# Redesigning a minibinder against a glutaredoxin domain

A tryptophan in one of the target's helices is the most distinctive residue of this binding site. It follows a short glycine-cysteine-proline stretch, and the surrounding surface offers several acidic side chains, a lysine and an arginine. The target is a glutaredoxin domain-containing protein from an Opitutae bacterium.

Target sequence: MSEEEGLPRRFAIFLRLNMVVPEMKEPILYVKQGCPWCVDALAYFEDKQIKLNVVDVRNDPRKMDELLAVSGQTLTPTLKNGDFVVADFDLQEFEQALSANPEEAEKLGF

Starting binder: DERRIARRFRRELLRLRGESVEVGIRFFRDFVEEEYRRIRRRGESDEEDEELMRRIKRIVHREWDEVYDEVFQ

Backbone model:
Amino acid sequence: MSEEEGLPRRFAIFLRLNMVVPEMKEPILYVKQGCPWCVDALAYFEDKQIKLNVVDVRNDPRKMDELLAVSGQTLTPTLKNGDFVVADFDLQEFEQALSANPEEAEKLGF
Amino acid sequence: DERRIARRFRRELLRLRGESVEVGIRFFRDFVEEEYRRIRRRGESDEEDEELMRRIKRIVHREWDEVYDEVFQ
């Protein structure tokens, strides 16, 4: 509590970086309105009680550009959590990705 | 083949103009399951079950995306 007046140099750098780079609310699930695989994915994550930031890219060119930049493609559902990206998945593919990456599964809350 | 699957899916989906998205999603799921069974019954693929399902879904997903607005909006 007594240290609130002096910000450490590292803390000040962190604040500047956060102000320059938009804060990413991850994990992100990119979806398109009406996409049947997205319906399945959303139901799956809700059943598993996984908190996600859902981004709908249908009719939103900026969000579609974001999806393209993150994953190199434009199909949904696509999940991003840091460097972990699972693009254009069905649930079987997603569960295989979790099995191959147990640390990433733990970070997501599996 | 993929062109046959895509053409049939698109044709049948376009018949659902004016229906709810829920009706469309039910059709999507039923179509994928029926096409999977047709391919297996005819011995037309050596793919594992997961691979074949994924290929069918990807074919129809592209068509769904292309005509979604026309059918449901």
């Amino acid at each position: 509590m007594s240290e609130e007046e002096g910000l450490p140099r590292r803390f000040a750098i962190f604040l500047r970086l956060n102000m320059v780079v938009p804060e990413m609310k991850e994990p992100i699930l990119y979806v398109k309105q009406g996409c049947p695989w997205c319906v399945d994915a959303l139901a799956y994550f809700e059943d598993k009680q996984i908190k996600l930031n859902v981004v709908d890219v249908r009719n939103d060119p900026r969000k579609m550009d974001e999806l393209l930049a993150v994953s190199g493609q434009t199909l949904t559902p696509t999940l991003k959590n840091g460097d972990f990206v699972v693009a254009d998945f069905d649930l079987q593919e997603f569960e295989q990705a979790l099995s191959a990456n147990p640390e990433e599964a733990e970070k997501l809350g599996f | 083949d993929e062109r046959r699957i895509a053409r049939r899916f698109r044709r049948e989906l376009l018949r659902l103009r004016g229906e709810s998205v829920e009706v469309g999603i039910r059709f999507f799921r039923d179509f994928v399951e029926e096409e999977y069974r047709r391919i297996r019954r005819r011995g037309e693929s050596d793919e594992e079950d997961e691979e074949l399902m994924r290929r069918i879904k990807r074919i129809v997903h592209r068509e769904w995306d292309e005509v979604y607005d026309e059918v449901f909006q």

The 73-residue binder faces the target's Trp37 with its second and third helices. All structures and binding outcomes here are computational estimates, and none has been measured. Each mutant is built from and compared with the reference, meaning the best design so far. Substitutions always refer to the binder.

## 1. V21I, K57Y, D65S

The binder's Val21, in helix 2, grazes target Gly34. In helix 3, Lys57 lies against target Trp37, and Asp65 forms salt bridges with target Lys32 and Arg58. What do V21I, K57Y and D65S do together?

Result: Predicted binding is reduced, and the mutant cannot be placed reliably on the target. Removing charges from the interface may be costly, but the substitutions cannot be judged separately.

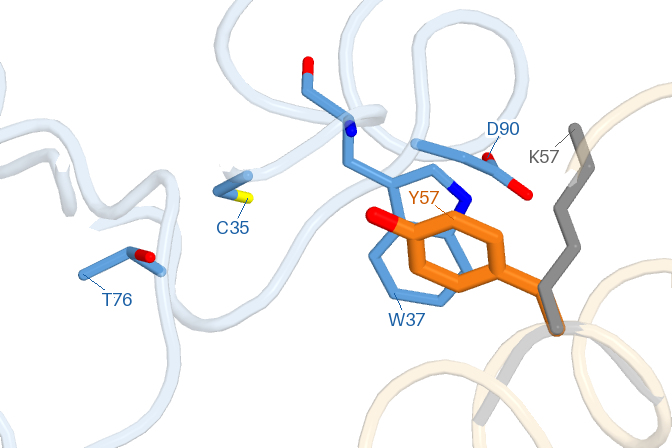
K57Y, laid onto the earlier design's pose, near target Cys35, Trp37, Thr76 and Asp90, with the old side chain gray, the new one orange and target residues blue. Throughout, dashed lines are the polar contacts of just the one model drawn; the text goes by what most predictions agree on, which may be fewer bonds.

## 2. E50A, D65N

The binder's Glu50, in helix 3, hydrogen-bonds to target Gln96, while Asp65 pairs with target Lys32 and Arg58. How does the binder respond to E50A and D65N?

Result: The pair is expected to reduce affinity, and no dependable pose emerges. Asparagine has aspartate's shape without its charge, so lost salt bridges are a plausible cause, though E50A may contribute.

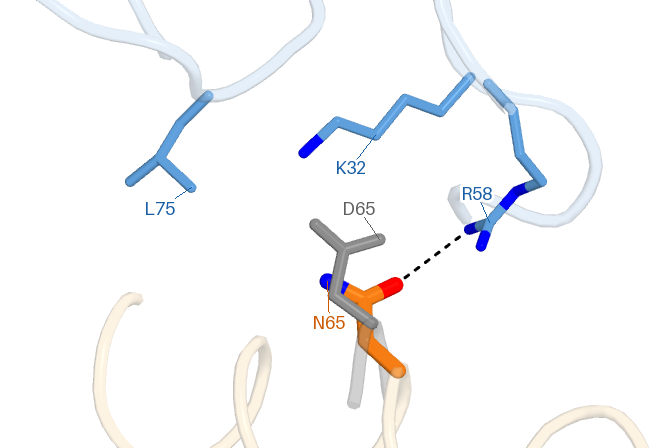
D65N beside target Lys32, Arg58 and Leu75.

## 3. K57H

The binder's Lys57 rests against target Trp37. What happens when K57H alone puts a ring there?

Result: This substitution is predicted to impair binding, leaving the pose uncertain. Histidine is shorter and mostly neutral, so it probably cannot replace a flexible, positive side chain beside an aromatic ring and nearby acids.

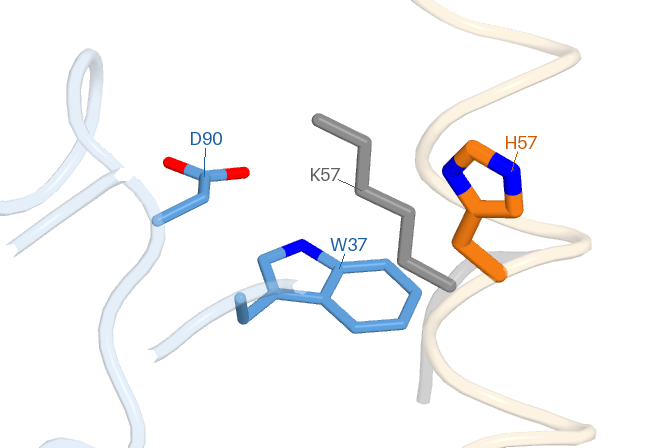
K57H with target Trp37 and Asp90.

## 4. R29E, R58H, D65W

The binder's Arg29, in helix 2, pairs with target Asp40. Its own Arg58, in helix 3, pairs with target Asp88, and its Asp65 with target Lys32 and Arg58. What follows from R29E, R58H and D65W?

Result: Predicted binding is essentially unchanged, and the reference stays. Glu29 sits near the like-charged target Asp40, His58 makes no lasting contact, and Trp65 meets target Cys35. The binder shifts, losing its Ile25 and Glu50 contacts, while its Arg54 and Lys57 form salt bridges with target Asp90 and Asp40, respectively. These new pairings may offset the losses.

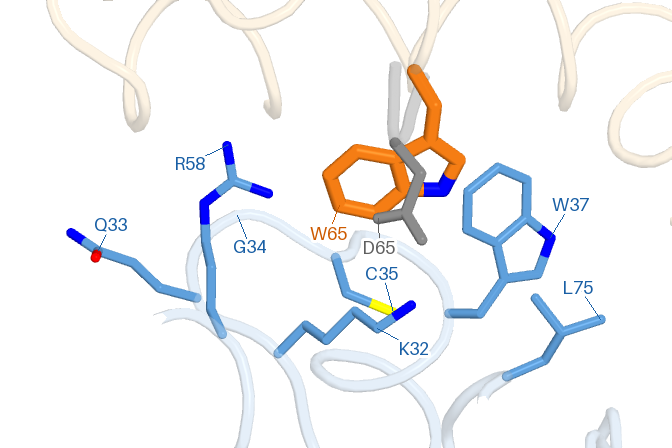
D65W among target Lys32, Gly34, Cys35, Trp37, Arg58 and Leu75.

## 5. R29Y, R58K, D65Q

The binder's Arg29, Arg58 and Asp65 still hold their starting salt bridges. How do R29Y, R58K and D65Q compare?

Result: Predicted binding is reduced, with no trustworthy placement. Only Lys58 retains its charge, so weaker pairing could be responsible. The previous mutant, however, shows that a shifted pose can tolerate changes at these positions.

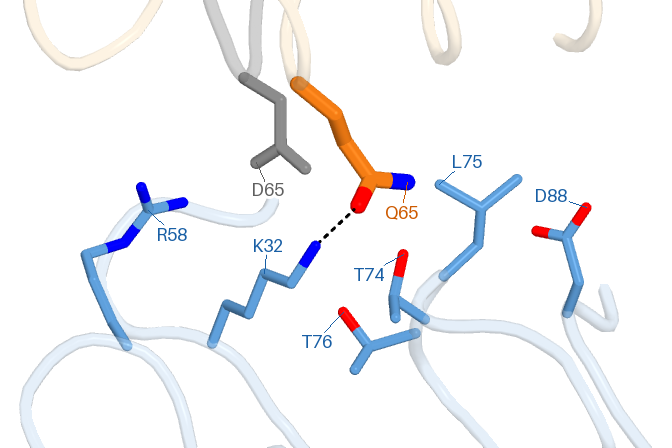
D65Q near target Lys32, Arg58, Leu75 and Asp88.

## 6. E50Y

The binder's Glu50 hydrogen-bonds to target Gln96 at the edge of the site. What is the effect of E50Y?

Result: Expected affinity stays about the same, and the substitution is not kept. Tyr50 instead leans on target Glu93 and hydrogen-bonds to it, apparently trading one peripheral contact for another of similar value.

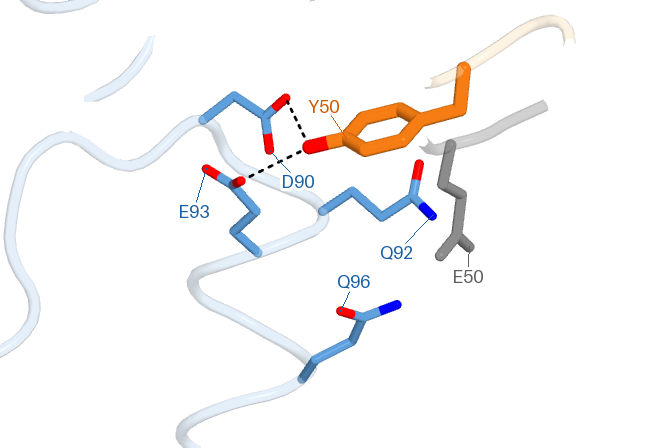
E50Y with target Asp90, Gln92, Glu93 and Gln96.

## 7. E63I, W64Y

In helix 3, the binder's Glu63 makes no consistent target contact. Trp64 covers target Gly34 and Pro36 and hydrogen-bonds to the Gly34 backbone. Where do E63I and W64Y lead?

Result: The pair is expected to enhance affinity and becomes the reference. Tyr64 keeps the hydrogen bond and the Pro36 contact, and the binder's Val21 settles against target Gly34. The smaller ring may allow a closer fit, although Ile63, which stays clear of the target, could help indirectly.

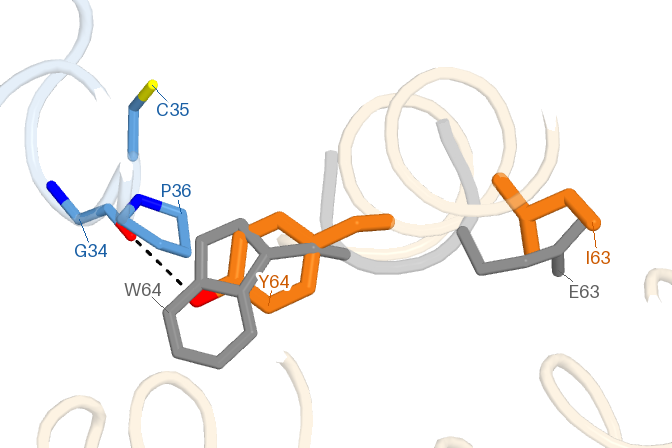
W64Y and E63I, with target Gly34, Cys35 and Pro36.

## 8. L14R, K57M

The binder's Leu14, in helix 1, has no regular target partner. Lys57 touches target Trp37 and, in this reference, also forms a salt bridge with Asp90. What do L14R and K57M change?

Result: The mutant is predicted to impair binding despite some new contacts elsewhere. Arg14 remains off the interface, and Met57 keeps the Trp37 contact without the salt bridge. This suggests that position 57 needs charge as well as a long side chain, though L14R may also matter.

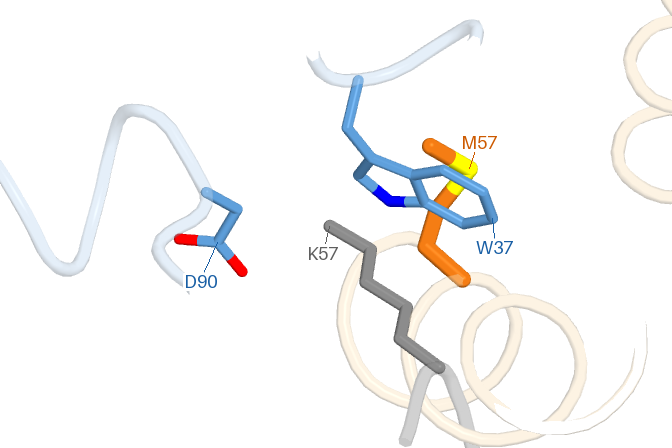
K57M beside target Trp37 and Asp90.

## 9. R29N, K57F

The binder's Arg29 pairs with target Asp40 and hydrogen-bonds to the Pro36 backbone, while Lys57 spans target Trp37 and Asp90. How does a mutant carrying R29N and K57F fare?

Result: Predicted binding is greatly reduced, and the pose is unresolved. Both positions lose a positive charge facing an aspartate, which may explain the drop. Their separate shares are unknown.

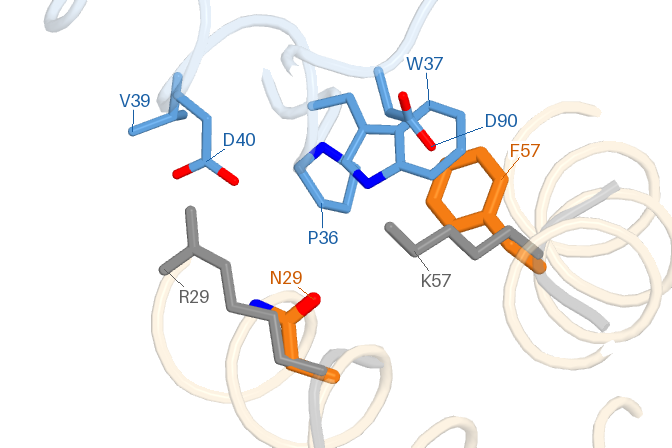
K57F and R29N, with target Pro36, Trp37, Val39, Asp40 and Asp90.

## 10. A6V, R29Y, E66R

The binder's Ala6, in helix 1, and Glu66, in helix 3, lack steady target contacts, whereas Arg29 engages target Pro36 and Asp40. What comes of A6V, R29Y and E66R?

Result: Together they are expected to reduce affinity. Tyr29 touches and hydrogen-bonds to the same target residues but forms no salt bridge, and Val6 and Arg66 find no partners. These contacts do not clearly explain the decline.

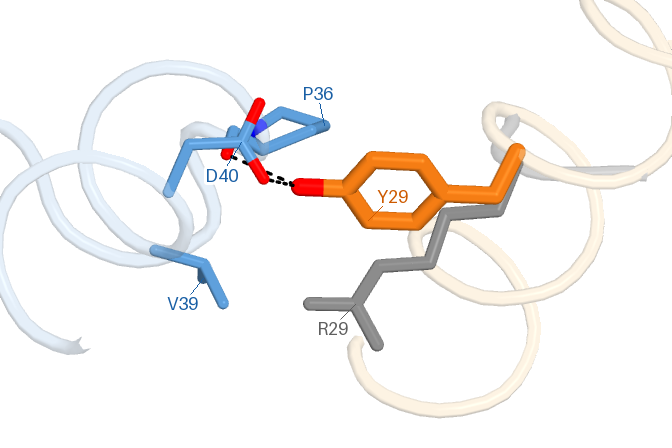
R29Y near target Pro36, Val39 and Asp40, with the old binder laid onto the new pose.

## 11. R54Y, Y68W

In helix 3, the binder's Arg54 forms a salt bridge with target Glu93. Tyr68 lies against target Gly34 and Arg58 and hydrogen-bonds to the Gln33 backbone. What is the outcome of R54Y with Y68W?

Result: Predicted binding is reduced, and the binder's placement becomes doubtful. Either the lost charge at 54 or the bulkier, hydroxyl-free ring at 68 could be responsible.

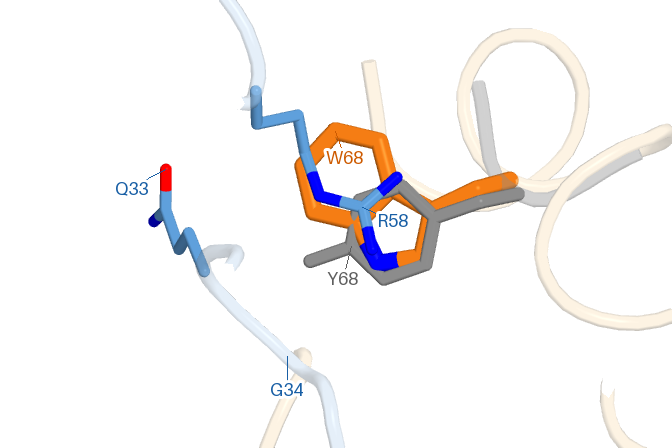
Y68W with target Gln33, Gly34 and Arg58.

## 12. V21P

The binder's Val21 sits against target Gly34. What does V21P do here?

Result: Proline is predicted to impair binding. It no longer holds contact with the target, suggesting that valine's fit against the glycine is useful. Proline's rigid backbone may also disturb helix 2.

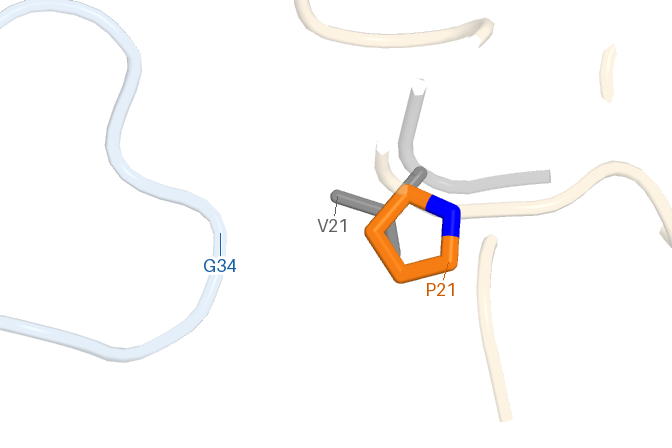
V21P beside target Gly34.

## 13. R29H, E50L, Y68Q

The binder's Arg29 engages target Pro36 and Asp40, Glu50 now touches target Gln92, and Tyr68 meets target Gln33, Gly34 and Arg58. How do R29H, E50L and Y68Q act together?

Result: Predicted binding is improved, and all three substitutions enter the reference. His29 nestles against target Pro36 and Asp40 and hydrogen-bonds to the latter, so a salt bridge seems dispensable there. Leu50 leaves the interface. Gln68 keeps the target Gln33 and Gly34 contacts and hydrogen-bonds to target Arg58.

Elsewhere, the binder's Lys57 and Asp69 gain salt bridges with target Glu93 and Arg58, respectively, while Tyr64 loses its hydrogen bond. No single substitution can take the credit.

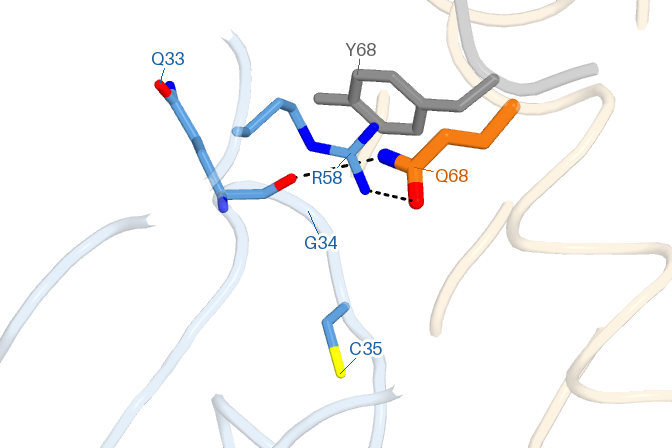
Y68Q with target Gln33, Gly34, Cys35 and Arg58.

## 14. R54Y, R58N

The binder's Arg54 pairs with target Glu93. The binder's Arg58 pairs with target Asp88 and Glu93 and hydrogen-bonds to the Asp88 backbone. What happens with R54Y and R58N?

Result: The pair is expected to reduce affinity sharply, and no convincing pose is found. Removing both arginines probably leaves this acidic patch with too little opposing charge.

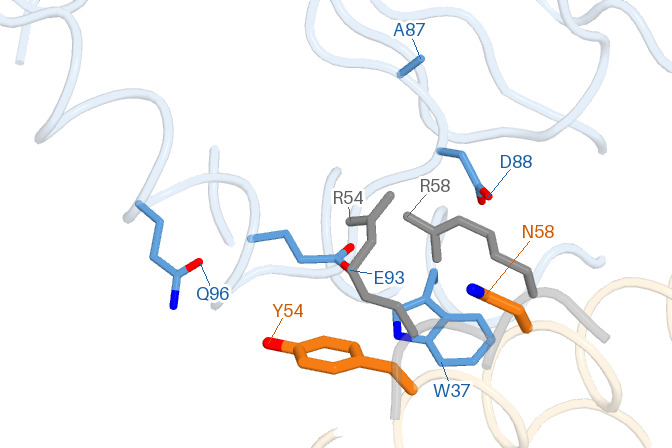
R54Y and R58N near target Trp37, Asp88, Glu93 and Gln96.

## 15. V21I, Y64D

In this reference, the binder's Val21 only brushes target Gly34, and Tyr64 rests on target Pro36. What do V21I and Y64D bring?

Result: Predicted binding is much reduced, with no reliable docked arrangement. A short, charged aspartate is probably a poor cover for proline's nonpolar ring, although Ile21 may share responsibility.

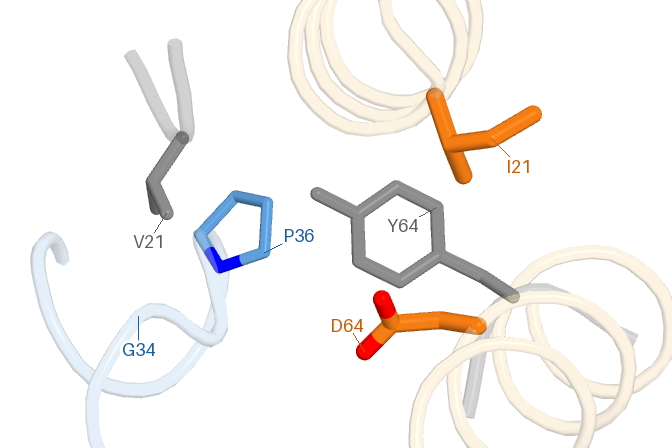
Y64D and V21I beside target Gly34 and Pro36.

## 16. Q68Y

The binder's Gln68 touches target Gly34 and hydrogen-bonds to the target's Gln33 backbone and Arg58. What happens when Q68Y restores the starting residue?

Result: The reversion is predicted to improve binding and is carried forward. Tyr68 keeps the backbone hydrogen bond and lies against target Gly34 and Arg58, where its broad ring probably fits better. The binder's Tyr64 regains its hydrogen bond to target Gly34, while Asp69 loses its salt bridge. Mutant 13 therefore probably owed its gain to R29H, E50L or both.

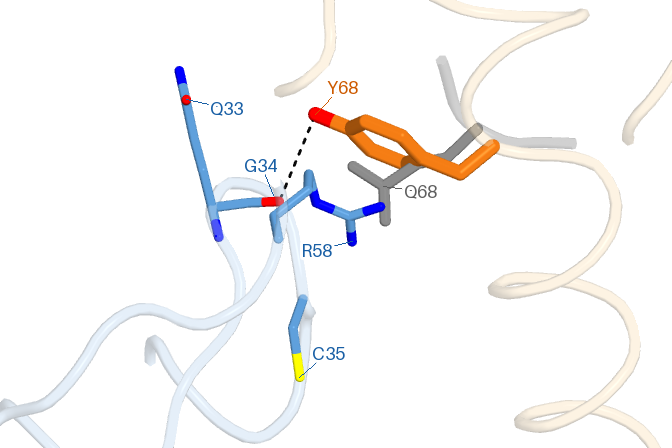
Q68Y with target Gln33, Gly34, Cys35 and Arg58.

## 17. R26E

The binder's Arg26, in helix 2, makes no persistent target contact. What does reversing its charge with R26E do?

Result: It is expected to enhance affinity and joins the reference. Glu26 also stays off the target, but the binder's His29 gains a hydrogen bond to the target Pro36 backbone, and the binder's Arg58 reaches target Trp37. The effect appears indirect, and the contacts do not reveal its cause.

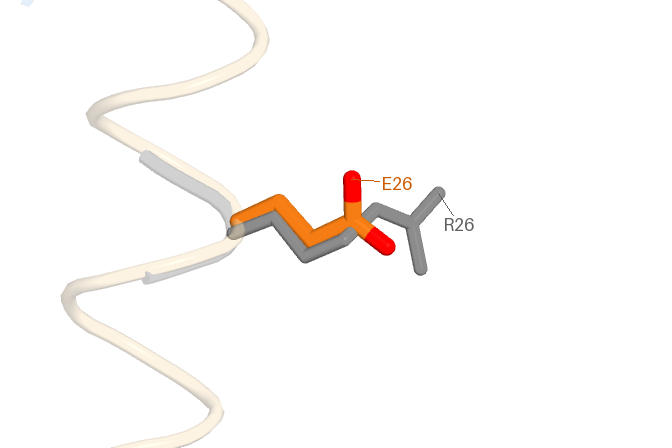
R26E, with no target residue close enough to be drawn.

## 18. H29Y, K57A, Y64W

The binder's His29 engages target Pro36 and Asp40. Lys57 touches target Trp37, pairs with Asp90 and Glu93, and hydrogen-bonds to Gln92. Tyr64 meets target Gly34 and Pro36. How do H29Y, K57A and Y64W perform?

Result: The mutant is predicted to impair binding severely. Tyr29 and Trp64 preserve the hydrogen bonds at their positions, but Ala57 hardly reaches target Trp37. The binder's Arg54 takes over the acidic partners, yet its Ile25, Phe28 and His61 lose contact with target Gly34, Trp37 and Leu75, respectively. Losing the lysine is a likely contributor, though it is not isolated here.

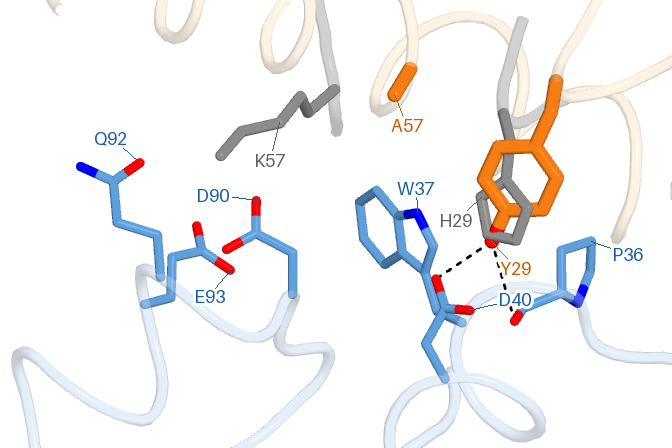
H29Y and K57A, with target Pro36, Trp37, Asp40, Asp90, Gln92 and Glu93.

## The best design

Mutant 17 is the best overall, carrying R26E, R29H, E50L, E63I and W64Y. Its predicted binding is greatly improved over the start, and its interface is modelled with confidence.

Final binder: DERRIARRFRRELLRLRGESVEVGIEFFHDFVEEEYRRIRRRGESDEEDLELMRRIKRIVHRIYDEVYDEVFQ

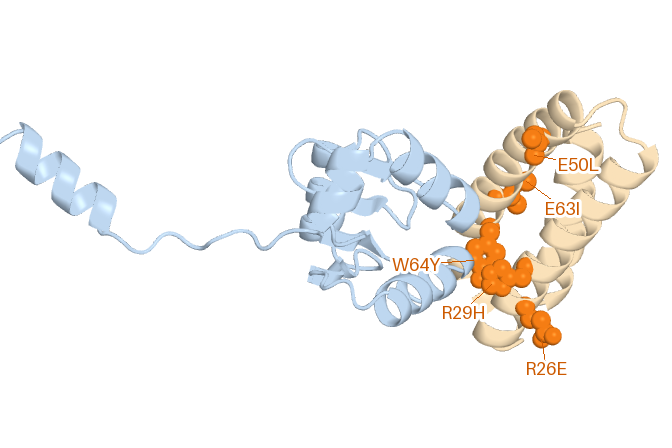
The final complex, with the target pale blue, the binder pale orange and side chains that differ from the start as orange spheres.

## What this target wants

The predictions favor close nonpolar and aromatic coverage of the target's Gly34, Pro36 and Trp37. The binder supplies it through Val21, Tyr64 and Tyr68, along with Ile25, Phe28 and His61, which were never varied. Both tyrosines also hydrogen-bond to the target backbone, and tyrosine is preferred to glutamine at 68.

They also favor long, positive side chains at binder positions 57 and 58, facing target Asp88, Asp90 and Glu93. Binder Asp65 complements target Lys32, and a compact hydrogen-bonding histidine at 29 suits target Pro36 and Asp40. Position 50 appears tolerant, and glutamate is preferred to arginine at 26 despite making no contact.

The clearest change to avoid is replacing Lys57, since every mutant lacking it has reduced predicted binding. Proline at 21 is also disfavored. On evidence from combined substitutions only, the predictions discourage aspartate at 64, tyrosine at 29, neutral polar residues at 65, and removing the binder's Arg54 and Arg58 together.